Side-chain replacements in a minibinder for a DUF3127 domain

The target is a DUF3127 domain-containing protein from a candidate division TA06 bacterium.

Target sequence: MPERKDPLRVDTVGVTIKIMTEPFVINTTRGYAPAVNVQVQDTGEERTMFIGAKSLADPLQHMVESNGGRFSGLKLSLKKQSDDRYAGYLVDEVKD

Starting binder sequence: MKRIYLRVFKAKDMSIVLEIVNNKIKSYLTYINGKLISTVEGDGEPVSEEEIKNYEIIKEEED

All structures and binding outcomes here are computed predictions rather than measurements.

Step 1 makes four replacements in the starting binder, our first working design: S38N, E41G, D43E and P46N. Ser38 rests against the target's Glu22, Asp43 against its Met1, and Glu41 and Pro46 graze its Met1 and Tyr32. With these in place, predicted binding is much weaker. Asn38 hydrogen-bonds to the target's Glu22 and Gly69 backbone, and Glu43 to its Met1 backbone, but the binder loses packing against Pro2, Pro23 and Phe71. The new polar contacts apparently do not repay that loss.

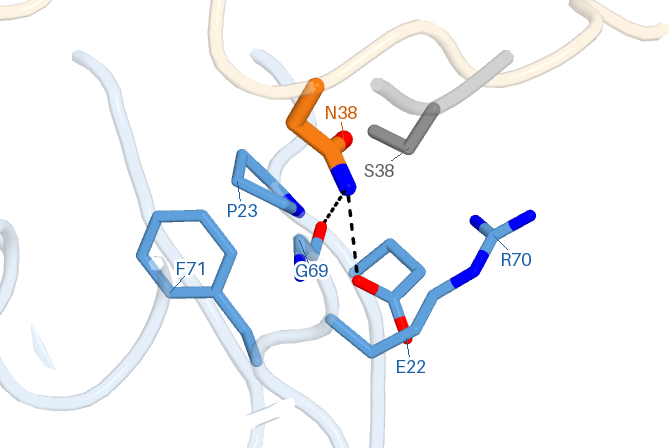
S38N near the target's Glu22 and Gly69, with the old side chain gray, the new one orange and target residues blue. These views use one predicted model apiece and draw its polar contacts as dashes; the discussion ignores those that don't recur across predictions.

Step 2, again from the starting binder, is G42R, at a loop glycine that brushes the target's Met1. Predicted binding strength is lower than for the working design. Arg42 only skims the target's Pro2, and the binder's Asp43 leaves Met1. The loop may need the backbone freedom of glycine.

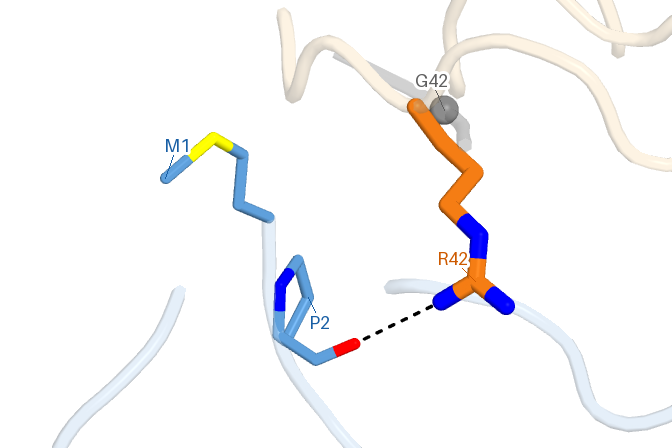
G42R beside the target's Met1 and Pro2.

Step 3 combines F9Y, V40T, E41M and Y55E. On the target, Phe9 lies against Pro34 and Gly52, Val40 meets Pro2 and Glu22, and Glu41 grazes Met1; Tyr55 both rests on Tyr32 and hydrogen-bonds to its backbone. Modelled binding deteriorates sharply. Tyr9 and Thr40 find hydrogen bonds to the target backbone, but Glu55 loses the one to Tyr32, and the binder's Asp13 comes close to the target's Asp58. That repulsion and the missing bond may both contribute.

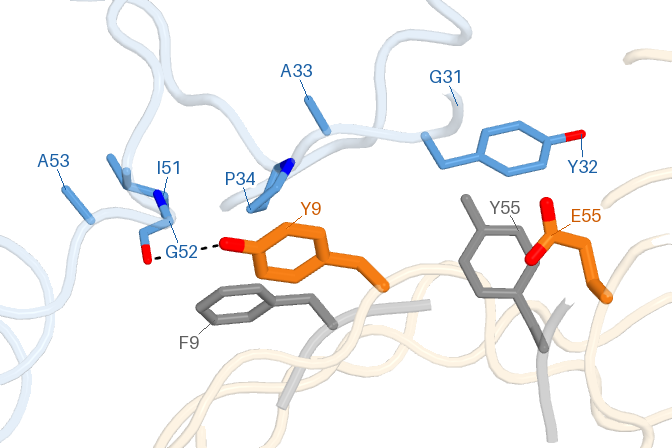
F9Y and Y55E with the target's Tyr32, Pro34 and Gly52.

Step 4 pairs F9Y with I16F, S38R and Y55M. Ile16, like Phe9, touches the target's Pro34, while Ser38 and Tyr55 sit at its Glu22 and Tyr32. These replacements presumably make the binder inferior to the working design. Phe16 extends to the target's Pro23 and Ile51, and Arg38 forms a salt bridge with Glu22, but it also approaches the target's positive Arg70. Met55 cannot make the tyrosine's hydrogen bond, another possible cost.

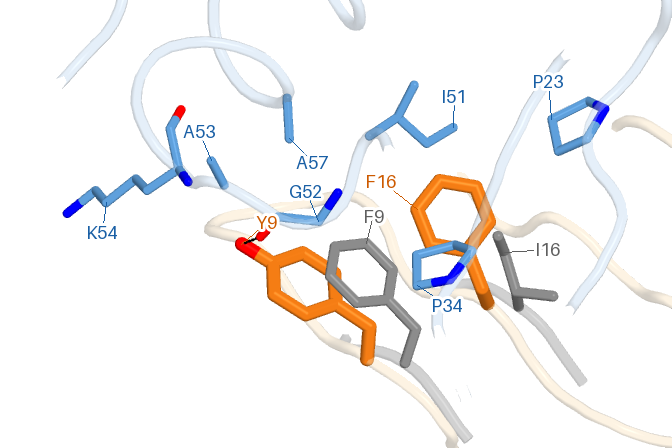
F9Y and I16F near the target's Pro23, Pro34, Ile51 and Gly52.

Step 5 makes Y28R and D43S. The binder's Tyr28, on its third strand, covers the target's Met1, Phe24 and Val25, and Asp43 also touches Met1. With both in place, binding is expected to be far weaker. No reliable arrangement of the complex emerges. A charged, flexible arginine is plausibly a poor substitute for a ring on this nonpolar patch, though D43S may share the blame.

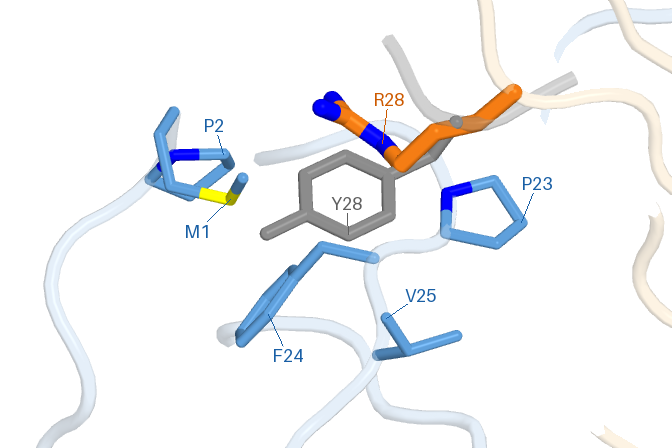
Y28R by the target's Met1, Phe24 and Val25.

Step 6 makes Y28E and Y55Q, replacing the tyrosines that face the target's Phe24 patch and its Tyr32. Computed binding strength falls far below that of the working design. Glu28 touches the target's Val25 and hydrogen-bonds to its backbone but gives up Met1 and Phe24, while Gln55 hardly reaches Tyr32. The lost ring surfaces are a likely cause.

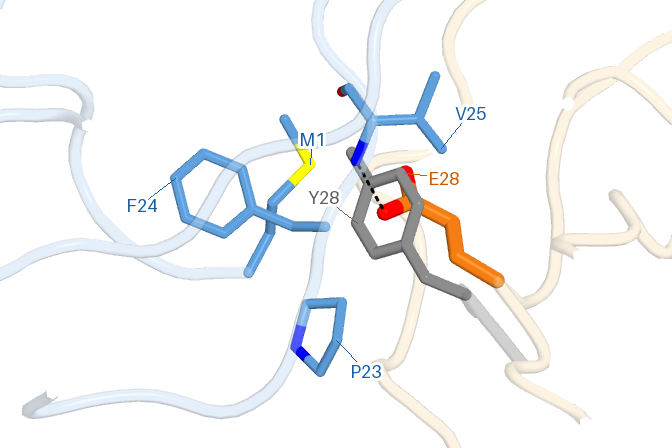
Y28E with the target's Met1, Phe24 and Val25.

Step 7 joins F9V, at the ring over the target's Pro34 and Gly52, with D43E, beside its Met1. Predicted binding deteriorates greatly, and the binder cannot be placed with confidence. Valine may be too short to fill the space of Phe9, although D43E is never tested alone.

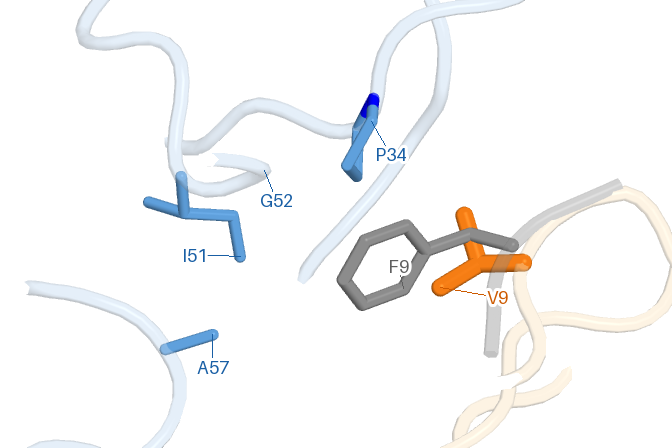
F9V laid onto the earlier design's pose, near the target's Pro34 and Gly52.

Step 8 makes F9L, D13A, Y28E and Y55R. Besides the three rings already described, it replaces Asp13, which hydrogen-bonds to the target's Gln61. The result is presumably a far inferior binder. The pose shifts: Leu9 moves toward the target's Val25 and Tyr32, Ala13 leaves Gln61, Glu28 retains only a glancing contact, and Arg55 has no steady partner. Together these residues probably held the original orientation.

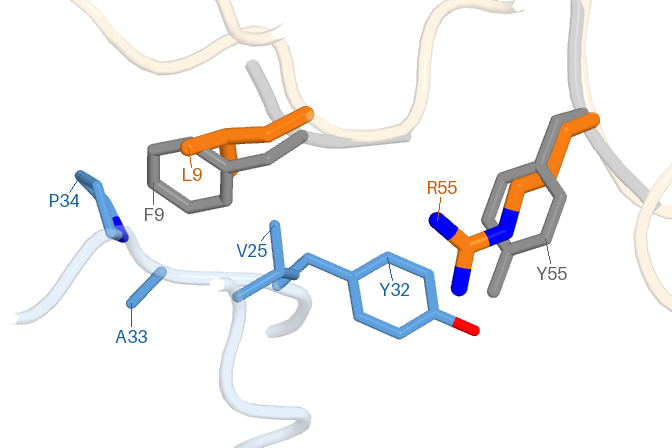
F9L and Y55R by the target's Val25, Tyr32 and Pro34, with the old binder laid onto the new pose.

Step 9 is N33K, still on the starting binder, at a loop asparagine that hydrogen-bonds to Glu65 on a target helix. With lysine in place, predicted binding is stronger. Lys33 lies along Glu65 and forms a salt bridge with it. Since this replacement stands alone, it earns the credit, probably through charge complementarity. The variant becomes the working design.

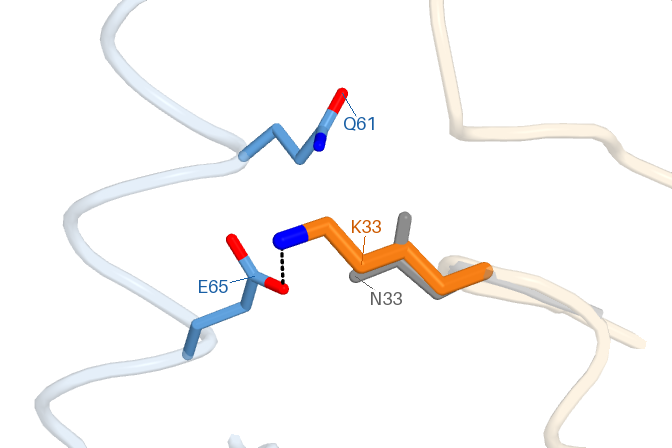
N33K beside the target's Gln61 and Glu65.

Step 10 makes K12H, K33E, E41Y and Y55M. Lys12 grazes the target's Asp58, Lys33 pairs with Glu65, Glu41 now shares a backbone hydrogen bond with Met1, and Tyr55 holds Tyr32. Predicted binding strength is much lower, and no dependable complex forms in the model. Glu33 would set a negative charge against the target's Glu65, one plausible cause among several.

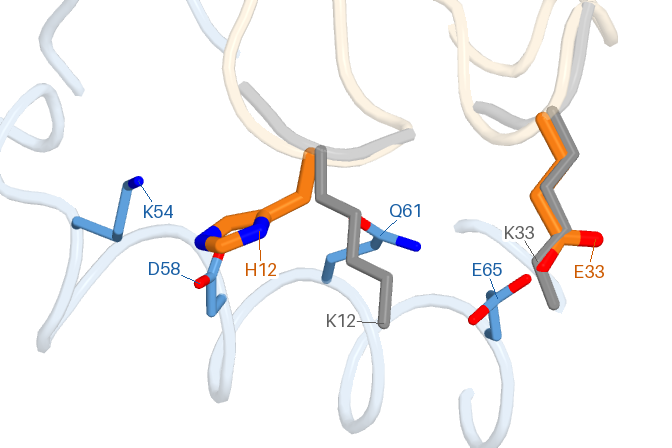
K33E and K12H laid onto the earlier design's pose, near the target's Glu65 and Asp58.

Step 11 applies V8I and E51Q to the N33K design. Val8 touches the target's Tyr32, and Glu51, on the binder's helix, hydrogen-bonds to its Asn27. Modelled binding improves. Ile8 reaches the target's Val25 as well as Tyr32. Gln51 keeps the Asn27 bond and also rests against and hydrogen-bonds to Tyr32, while the binder's Glu45 picks up Asn27. Fuller engagement around Tyr32 may explain the gain, and both replacements enter the working design.

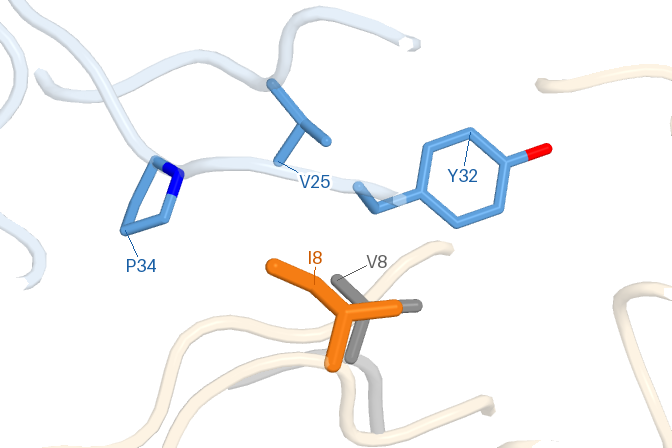
V8I with the target's Val25, Tyr32 and Pro34.

Step 12 makes I8L, D13N, P46F and Y55F. Ile8, Tyr55 and, faintly, Pro46 surround the target's Tyr32, and the backbone of Asp13 bonds to its Gln61. This set presumably leaves the binder far inferior to the working design. Its placement is uncertain, so contacts offer no explanation, though phenylalanine lacks the hydroxyl of Tyr55 and leucine branches differently from isoleucine.

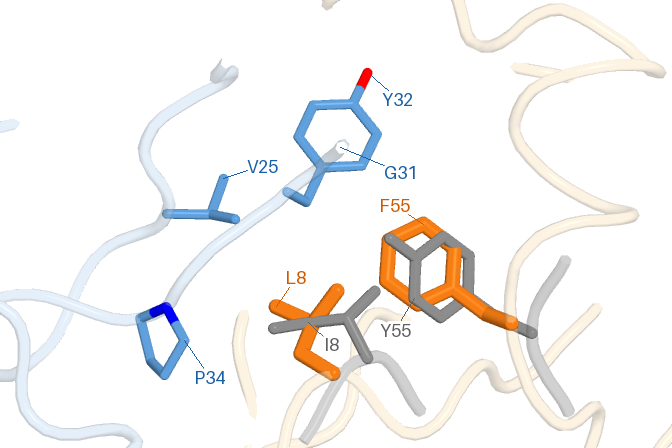
I8L and Y55F around the target's Val25 and Tyr32.

Step 13 makes K10R, I25L, K33R and E41D. Lys10 has no steady partner, Ile25 skims the target's Tyr32, and Lys33 and Glu41 bond to its Glu65 and Met1. With these in place, predicted binding is weaker. Arg33 and Asp41 preserve both bonds, and Leu25 loses only a faint contact, so the contacts do not account for the decline.

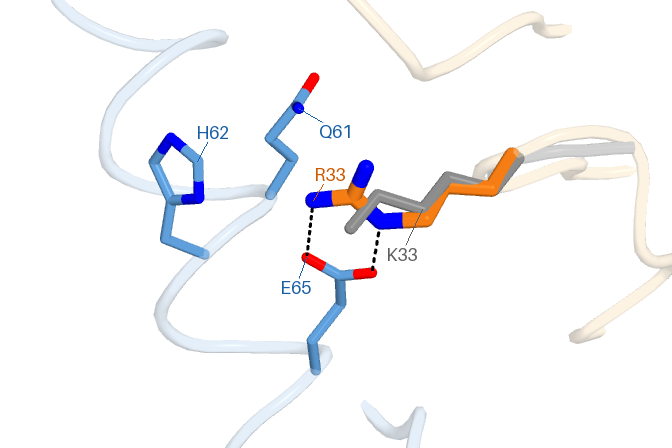
K33R near the target's Gln61, His62 and Glu65.

Step 14 is I25F alone, at that light contact with the target's Tyr32. Computed binding strength is far lower than for the working design. Phe25 does settle against Tyr32, but the binder's Glu45 loses its hydrogen bond to the target's Asn27. The larger ring may disturb its neighbors, although the contacts hardly explain so large a drop.

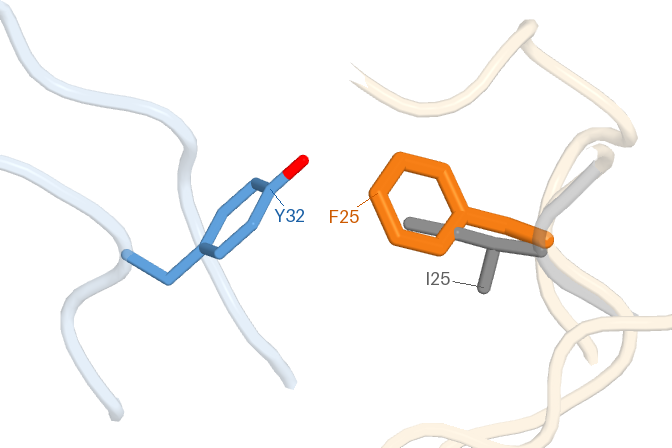
I25F beside the target's Tyr32.

Step 15 makes I8V, A11S, Y28H and I58L in the step 11 design. On the target, Ile8 meets Val25 and Tyr32, Ala11 brushes Ala57 and Asp58, and Tyr28 covers Met1, Phe24 and Val25; the binder's Ile58 has no steady contact. Predicted binding improves. Val8 keeps both partners, Ser11 hydrogen-bonds to the target's Asp58, and His28 retains the ring contacts while bonding to the Val25 backbone. Adding polar bonds with little loss of packing plausibly helps, though no single replacement can be credited. All four pass into the working design.

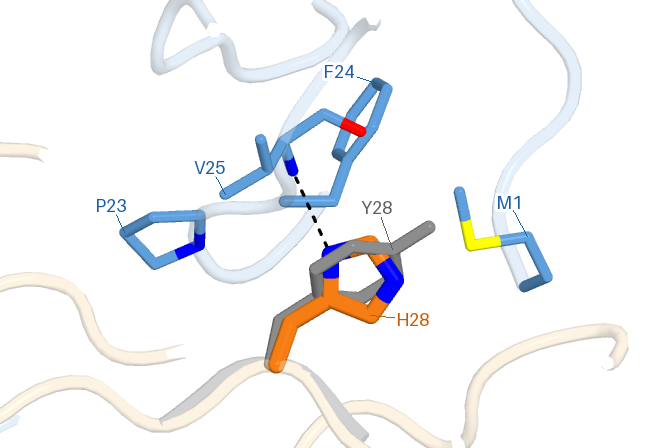
Y28H against the target's Met1, Phe24 and Val25.

Step 16 makes D13S, I16G, L18Y and H28Y. Asp13 bonds to the target's Gln61, Ile16 touches Pro34, Leu18 meets Val25 and Tyr32, and His28 occupies the Phe24 patch. The binder is presumably much inferior, with no trustworthy pose. Tyrosine served at position 28 earlier, so suspicion falls more on the others: Gly16 removes a side chain and may destabilize its strand, and Tyr18 may be too bulky.

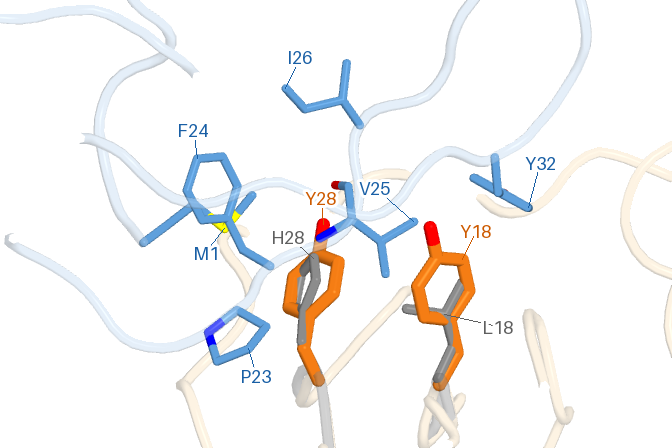
H28Y and L18Y laid onto the earlier design's pose, near the target's Phe24, Val25 and Tyr32.

Step 17 makes N54K and E56K, at binder positions without steady target contact. With both in place, predicted binding is about the same. Neither lysine engages the target, which likely explains why the added positive charge matters little. The working design is unchanged.

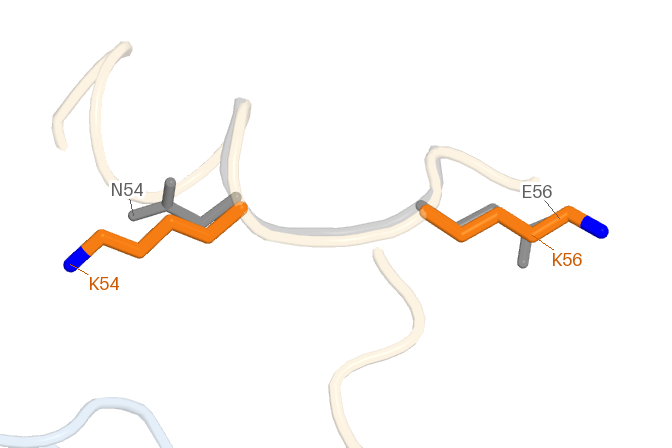
N54K and E56K, with no target residue close enough to be drawn.

Step 18 makes V8I, H28L, K33N and E41P. Val8 touches the target's Val25 and Tyr32, while His28, Lys33 and Glu41 bond to its Val25, Glu65 and Met1. Modelled binding strength is lower. Ile8 touches only Tyr32, Leu28 keeps Phe24 and Val25 but loses the hydrogen bond, Asn33 trades the salt bridge for a hydrogen bond, and Pro41, lacking an amide hydrogen, drops the backbone bond to Met1. These losses probably add up.

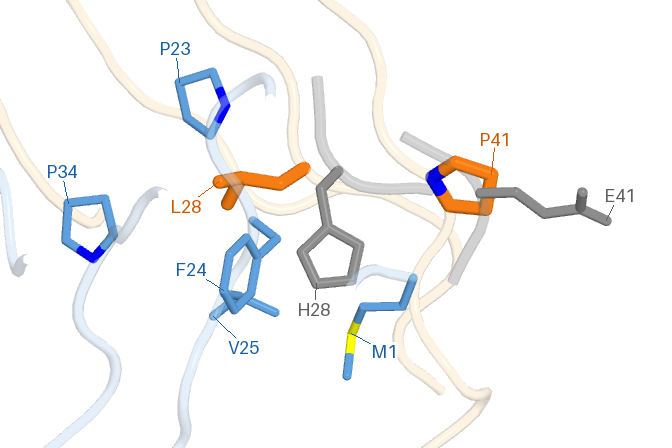
H28L and E41P near the target's Met1, Phe24 and Val25.

Step 19 makes V8L, I25A, K33F and E41D. Val8 and Ile25 both now rest against the target's Tyr32, and Lys33 and Glu41 hold its Glu65 and Met1. Predicted binding deteriorates severely, and the model finds no settled complex. Alanine would shrink the cover on Tyr32, and phenylalanine cannot form a salt bridge with Glu65; either could contribute.

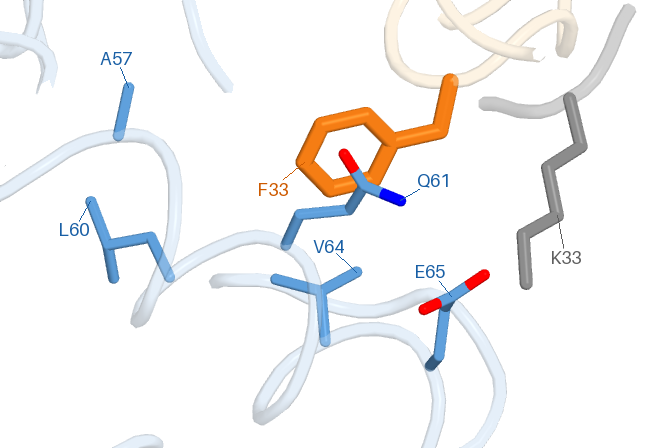
K33F laid onto the earlier design's pose, near the target's Gln61, Val64 and Glu65.

The best design overall is that of step 15, which carries A11S, Y28H, N33K, E51Q and I58L, with Val8 restored. Its interface is confidently modelled, and it is predicted to bind far better than the starting binder.

Final binder sequence: MKRIYLRVFKSKDMSIVLEIVNNKIKSHLTYIKGKLISTVEGDGEPVSEEQIKNYEILKEEED

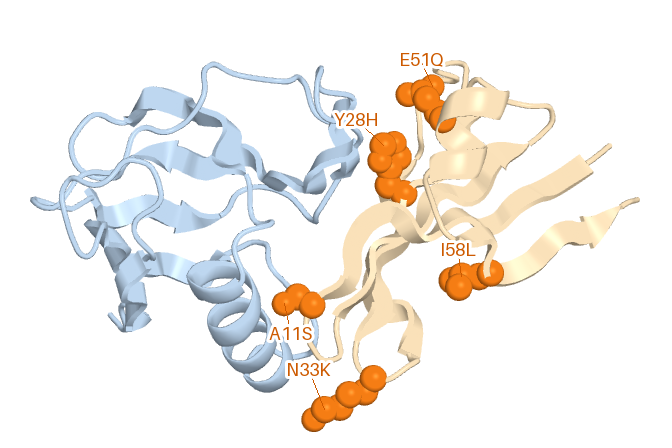
The final complex, with the target pale blue, the binder pale orange and side chains that differ from the start as orange spheres.

For this target, the predictions favor nonpolar packing edged with well-placed polar bonds. The target's Val25 and Tyr32 suit valine or isoleucine at binder position 8 and leucine at 18, with Ile25, Gln51 and Tyr55 also gathered around Tyr32. Its Pro34 takes Phe9 and Ile16, and its Met1, Phe24 and Val25 suit a ring at 28, where histidine also bonds to the backbone. Along the target's helix, the favored binder has Ser11 at Asp58, Asp13 at Gln61, nonpolar Met14 and Ile32, and Lys33 at Glu65, the only gain traced to a single replacement.

The predictions disfavor phenylalanine at 25 and arginine in place of Gly42, each tested alone. On the weaker evidence of combined replacements, they also argue against replacing Phe9 or Tyr55, leucine at 8, a charged side chain at 28, proline at 41, and an acidic or nonpolar residue at 33.